# Designing a nanobody against an EthD domain-containing protein

The target is an EthD domain-containing protein from Dothideomycetidae.

Target sequence: MAGLTVLYHKGTTLDMDHYLKVHIPLVEKLWGPYGMESAKVYKMDDDAAFCAQATLTWGSLDQIKKALAAPATKEIQDDVKKFADKEPIFIFGETLVSTGQEGAKSKI

Starting nanobody, numbered sequentially along the chain: EVQLVESGGGLVQAGGSLRLFCAASGFISGSIFTAWLRQAPGKRREWVALIWNDGDIFYADSVKDRFTISRDNAKNTVSLQMNSLKPEDTAIYFCARMLSFSRILWGQGTQVTVSS

All structures and binding outcomes here are computed predictions, not laboratory measurements.

## Step 1: Binder positions 52 and 101

Should you prioritize isoleucine in place of Trp52 (CDR2) with valine in place of Phe101 (CDR3)?

Result: No; predicted binding falls far below the reference, initially the starting design.

Trp52 rests against target Lys65, Leu68 and Phe92. Phe101 meets target Pro88 and Phe90, and its backbone hydrogen-bonds to Gln77. The variant cannot be placed reliably, perhaps because smaller side chains leave these surfaces uncovered.

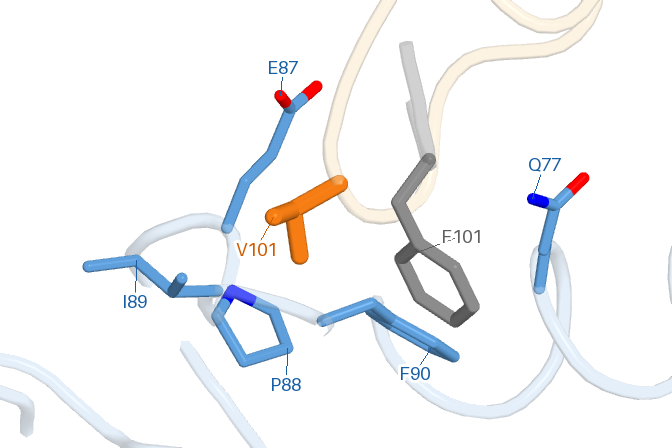
Valine (orange) in place of Phe101 (gray), near target Gln77, Pro88 and Phe90 (blue). In every panel, a dashed line is a polar contact in that particular model; a bond that most other predictions lack is treated as absent in the text.

## Step 2: Binder positions 98 and 102

What should you expect from serine in place of Met98 and glycine in place of Ser102, both in CDR3?

Result: Binding is likely much impaired relative to the reference.

Met98 only grazes target Leu68, Gln77 and Phe90, while Ser102 hydrogen-bonds to target Glu87. No dependable arrangement emerges for the variant. Lost bulk or a floppier loop could be responsible.

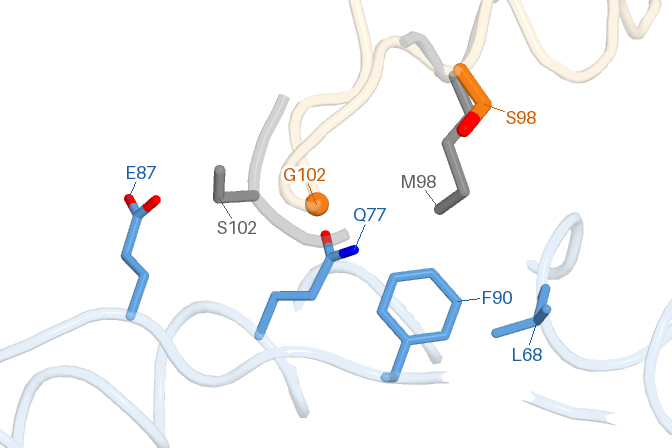
Serine and glycine in place of Met98 and Ser102, overlaid near target Leu68, Glu87 and Phe90.

## Step 3: Binder positions 56 and 58

Does asparagine in place of Asp56, with tyrosine in place of Phe58, improve or spoil binding?

Result: It is predicted to spoil it severely.

In CDR2, Asp56 forms a salt bridge with target Lys65 despite the like charge of nearby Asp62. Phe58 lies against both and Lys66. The variant's placement is uncertain; neutralizing Asp56 may cost more attraction than it relieves repulsion, but neither change is isolated.

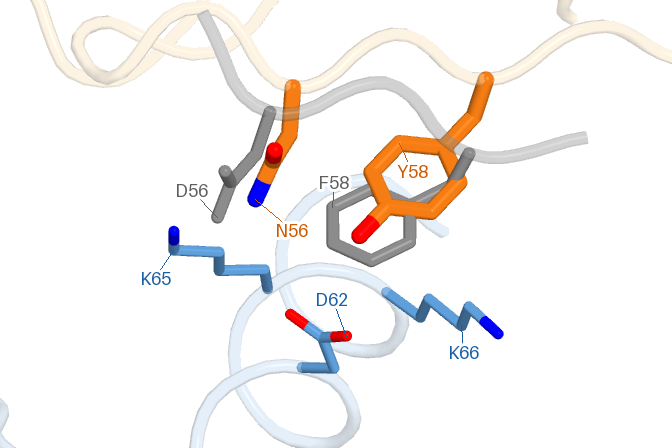
Asparagine and tyrosine in place of Asp56 and Phe58, near target Asp62, Lys65 and Lys66.

## Step 4: Binder position 34

Should you prioritize methionine in place of Thr34, in CDR1?

Result: Yes; predicted binding rises, and this becomes the reference.

Neither side chain steadily touches the target, so the effect seems indirect, perhaps through packing within the nanobody. Framework Trp47 gains a hydrogen bond to the backbone of target Lys66 and contact with Ala69, while binder Leu50 reaches Lys66.

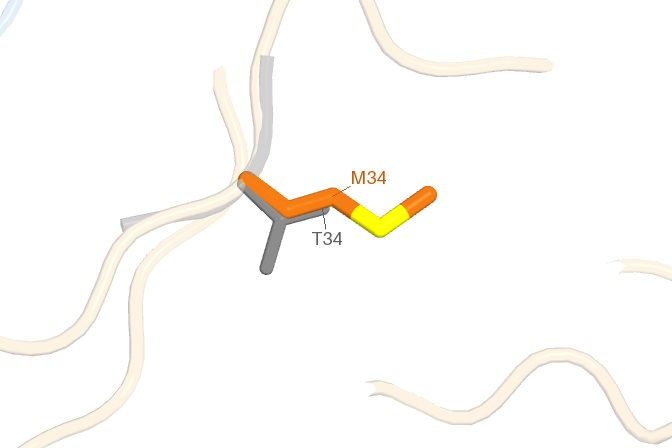
Methionine in place of Thr34, with no target residue close enough to draw.

## Step 5: Binder positions 52 and 101

What should you expect from phenylalanine in place of Trp52 and tyrosine in place of Phe101?

Result: Binding is likely far weaker than the reference's.

Phe52 keeps target Lys65 but loses Leu68 and Phe92. Tyr101 retains target Trp31, Phe90 and Gln77, trading Leu68 for Val6, Val80 and Pro88. Binder Trp47 loses its recent gains. Broader contact in CDR3 apparently cannot offset the losses elsewhere.

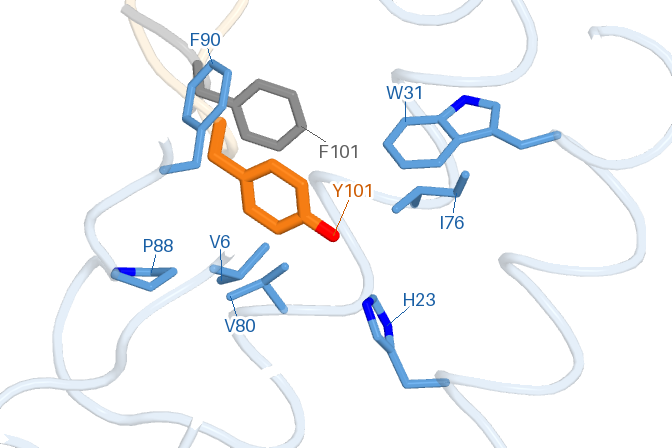
Tyrosine in place of Phe101, near target Val6, Trp31, Val80, Pro88 and Phe90.

## Step 6: Binder positions 52 and 101

Does serine in place of Trp52, with tyrosine in place of Phe101, help or harm binding?

Result: The model predicts great harm.

Unlike step 5, which differs only at position 52, this variant has no trustworthy placement. Small, polar serine probably cannot stand in for a ring against target Lys65, Leu68 and Phe92.

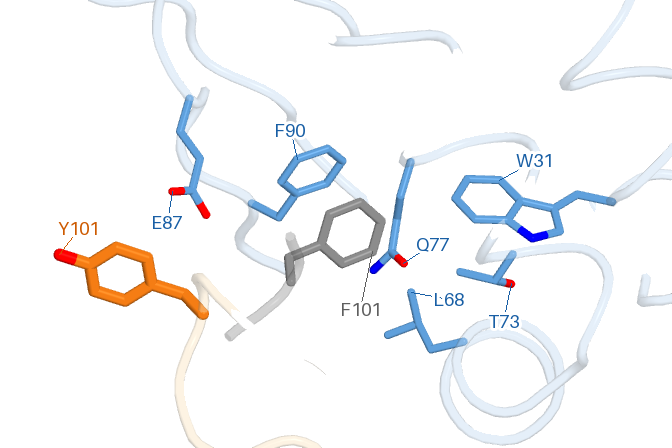
Tyrosine in place of Phe101, overlaid near target Trp31, Leu68, Gln77 and Phe90.

## Step 7: Binder position 52

Is phenylalanine in place of Trp52 worth prioritizing alone?

Result: No; predicted binding falls sharply.

The smaller ring again keeps only target Lys65, and binder Trp47, Leu50 and Arg45 also lose contacts. This change could by itself explain step 5: the present reference seems to rely on tryptophan's reach to target Leu68 and Phe92.

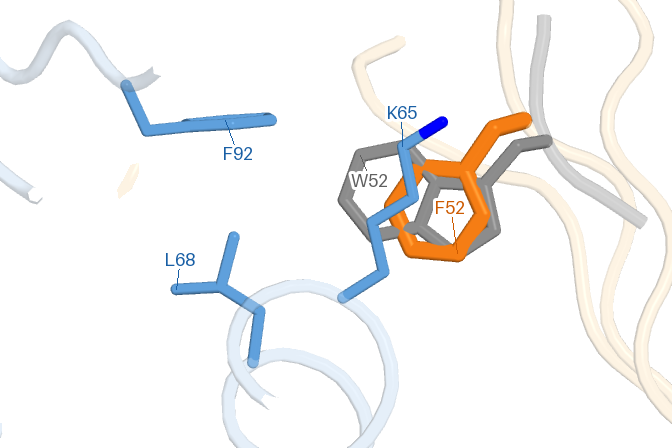
Phenylalanine in place of Trp52, near target Lys65, Leu68 and Phe92.

## Step 8: Binder position 54

What should you expect from tryptophan in place of Asp54, in CDR2?

Result: Binding is likely to suffer greatly.

Asp54 forms a salt bridge with target Lys65, which a bulky, neutral ring cannot do. The variant finds no reliable fit, plausibly through lost charge pairing, crowding or both.

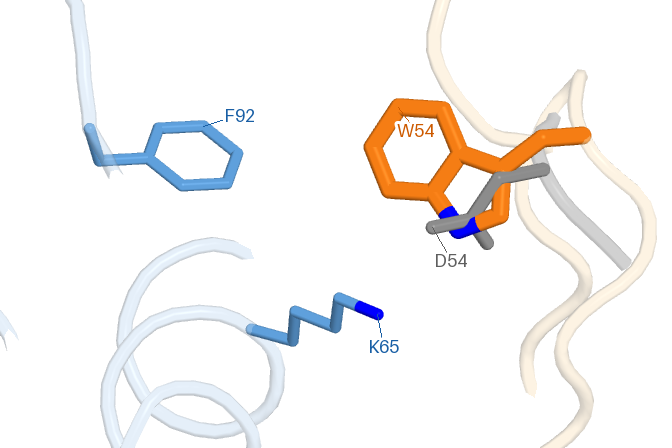
Tryptophan in place of Asp54, near target Lys65 and Phe92.

## Step 9: Binder position 50

Does methionine in place of Leu50, in CDR2, improve or spoil binding?

Result: It spoils predicted binding badly.

Both side chains touch target Lys66 and Ala69, but binder Trp47 loses its Lys66 hydrogen bond and Ala69 contact. Branched leucine may support that neighbour better, though the contacts hardly explain so large a drop.

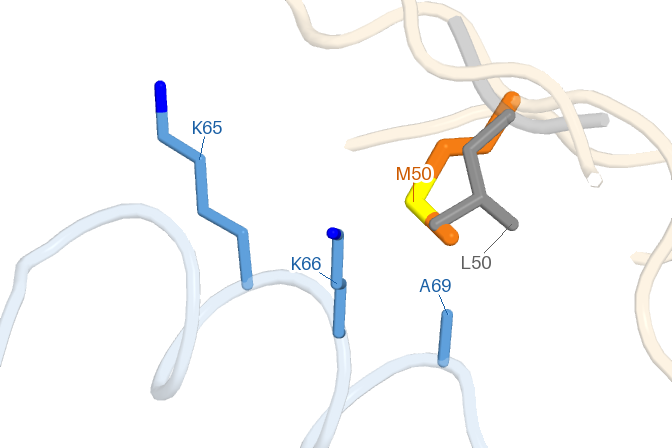
Methionine in place of Leu50, near target Lys65, Lys66 and Ala69.

## Step 10: Binder positions 102 and 104

Should you prioritize valine in place of Ser102 with threonine in place of Ile104, both in CDR3?

Result: Yes; predicted binding rises, and both changes join Met34 in the reference.

Val102 gives up serine's hydrogen bond to target Glu87 but nestles against Val80, Glu87 and Pro88. Thr104 hydrogen-bonds to target Gln77, which isoleucine merely touched. Each seems better matched to its surroundings, one nonpolar and one polar, though their contributions cannot be separated.

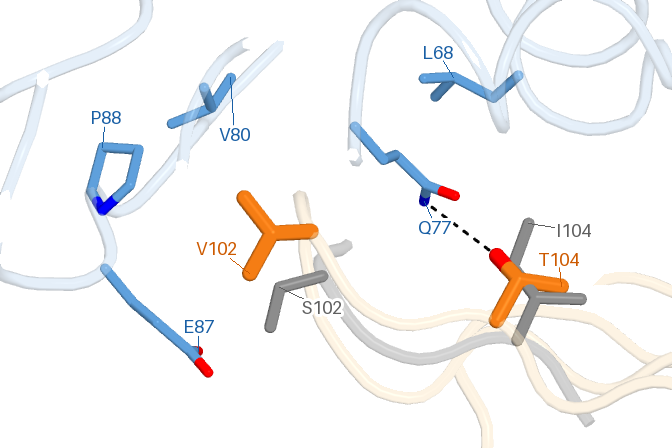
Valine and threonine in place of Ser102 and Ile104, near target Gln77, Val80, Glu87 and Pro88.

## Step 11: Binder positions 54 and 58

What should you expect from histidine in place of Asp54 and tyrosine in place of Phe58?

Result: Binding is likely impaired relative to the reference.

His54 loses the salt bridge to target Lys65 and makes no lasting contact. Tyr58 hydrogen-bonds to Lys65 and keeps Asp62, but leaves Lys66. As in step 8, the missing negative charge is a reasonable suspect.

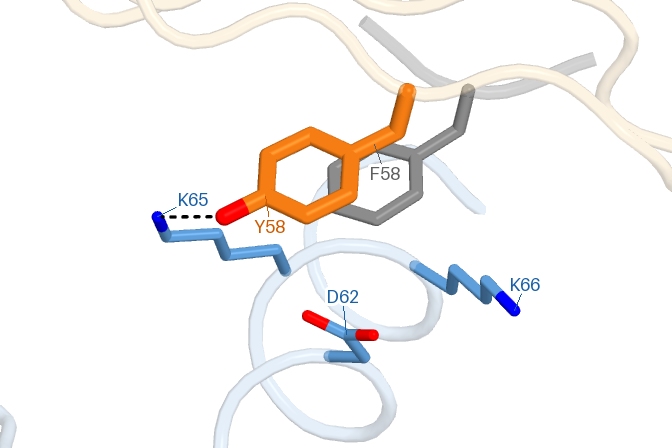
Tyrosine in place of Phe58, near target Asp62, Lys65 and Lys66.

## Step 12: Binder positions 101 and 102

Does lysine in place of Phe101, with asparagine in place of Val102, help or harm binding?

Result: It is expected to harm it greatly.

Phe101 sits among target Val6, Trp31, Pro88 and Phe90; Lys101 holds no steady contact. Asn102 trades target Val80, Glu87 and Pro88 for Phe90, and binder Ser100 loses its hydrogen bond to Glu87. Charged and polar groups probably suit this largely hydrophobic patch poorly.

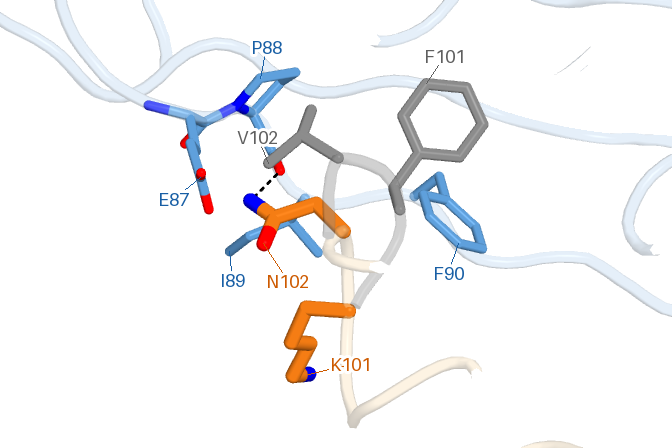
Lysine and asparagine in place of Phe101 and Val102, overlaid near target Glu87, Pro88 and Phe90.

## Step 13: Binder positions 32 and 33

Should you prioritize tyrosine in place of Ile32 with arginine in place of Phe33, both in CDR1?

Result: No; predicted binding drops steeply.

Ile32 touches target Phe90, and Phe33 covers the helical target residues Leu68 and Ala69. The variant cannot be positioned with confidence. Arginine may be ill-suited to that nonpolar surface, though tyrosine's bulk could also contribute.

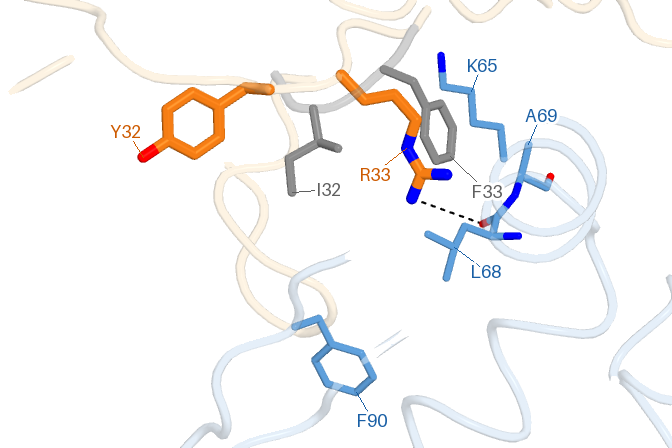
Tyrosine and arginine in place of Ile32 and Phe33, near target Leu68, Ala69 and Phe90.

## Step 14: Binder position 100

What should you expect from valine in place of Ser100, in CDR3?

Result: Binding is likely much poorer than the reference's.

Serine hydrogen-bonds to target Glu87, whereas valine only brushes Glu87 and Gln77. The same substitution was part of a gain at position 102, but here valine finds little nonpolar contact, which may leave the lost bond uncompensated.

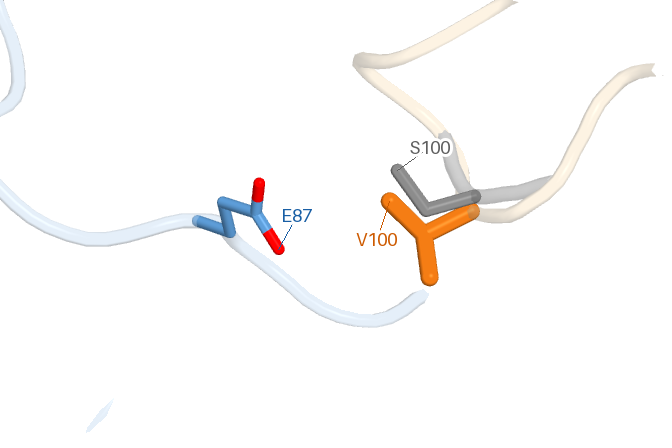
Valine in place of Ser100, near target Glu87.

## Step 15: Binder positions 32 and 101

Does glutamate in place of Ile32, with tyrosine in place of Phe101, improve or spoil binding?

Result: It improves predicted binding, and both changes enter the reference.

Glu32 still touches target Phe90. Tyr101 keeps target Val6, Trp31, Pro88 and Phe90, plus the backbone bond to Gln77. Binder Trp52 gains a hydrogen bond to the backbone of target Lys65, while binder Trp47 loses target Ala69. These small shifts do not clearly explain the gain or assign it to either change.

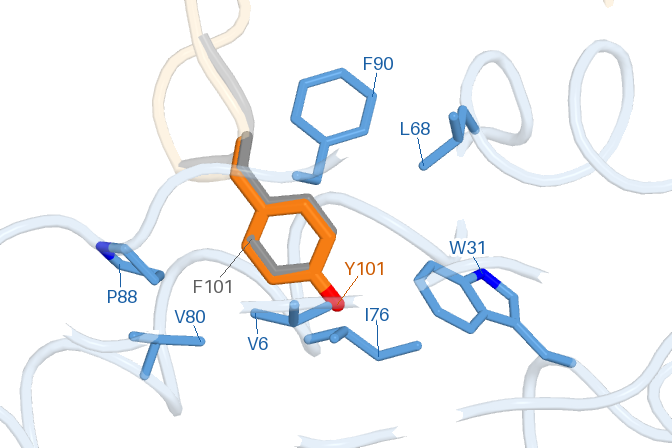
Tyrosine in place of Phe101, near target Val6, Trp31, Pro88 and Phe90.

## Step 16: Binder positions 32 and 52

Should you prioritize isoleucine in place of Glu32 with phenylalanine in place of Trp52?

Result: There is no particular reason to; predicted binding is about the same, so the reference stays.

Phe52 again loses target Leu68 and Phe92, along with the Lys65 backbone bond, while Ile32 adds Phe92. This variant differs from step 5 only by Val102 and Thr104, suggesting that the remodelled CDR3 makes the smaller ring tolerable.

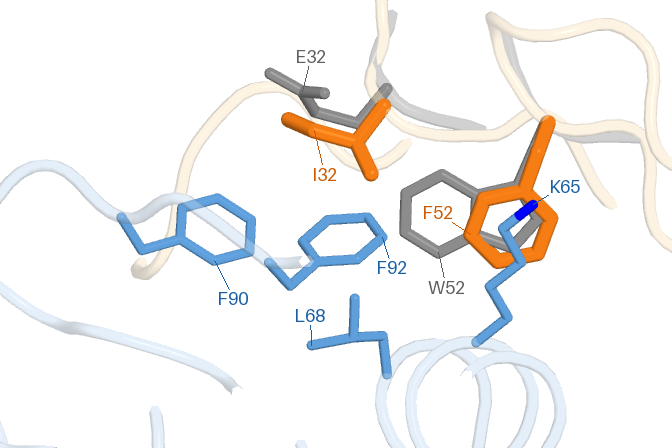
Isoleucine and phenylalanine in place of Glu32 and Trp52, near target Lys65, Leu68, Phe90 and Phe92.

## What this target wants

The best design comes from step 15 and carries Glu32, Met34, Tyr101, Val102 and Thr104. Its interface is modelled with confidence, and its predicted binding is far better than the starting design's.

Final sequence: EVQLVESGGGLVQAGGSLRLFCAASGFISGSEFMAWLRQAPGKRREWVALIWNDGDIFYADSVKDRFTISRDNAKNTVSLQMNSLKPEDTAIYFCARMLSYVRTLWGQGTQVTVSS

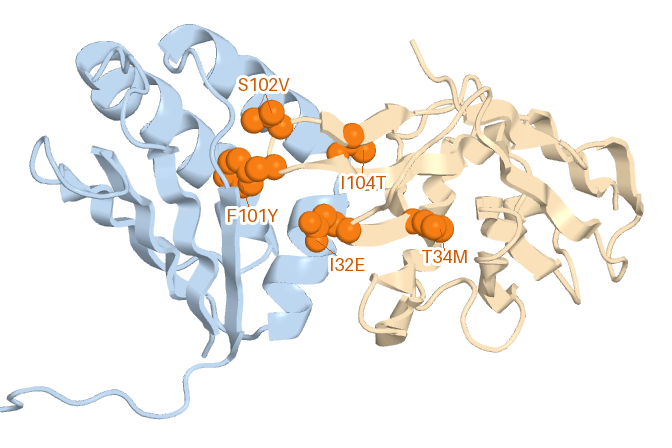
The final complex, with the target pale blue, the binder pale orange and changed side chains as orange spheres.

Along the target helix bearing Lys65, the predictions favor aspartates at binder positions 54 and 56 to pair with that lysine. Nonpolar Phe33, Trp47, Leu50, Trp52 and Phe58 cover the surface from target Asp62 to Ala69, with Met34 apparently helping indirectly.

In CDR3, they favor an aromatic ring at 101 against target Val6, Trp31, Pro88 and Phe90, with valine at 102 beside target Val80. Polar partners complete the fit: binder Ser100 and Arg103 for target Glu87, and binder Thr104 for target Gln77.

The predictions disfavor methionine at 50 and valine at 100, as well as variants that remove either aspartate or put a positive charge at 33 or 101, although most of those involve paired changes. Avoid shrinking Trp52 as a rule: phenylalanine is tolerated there only alongside the remodelled CDR3.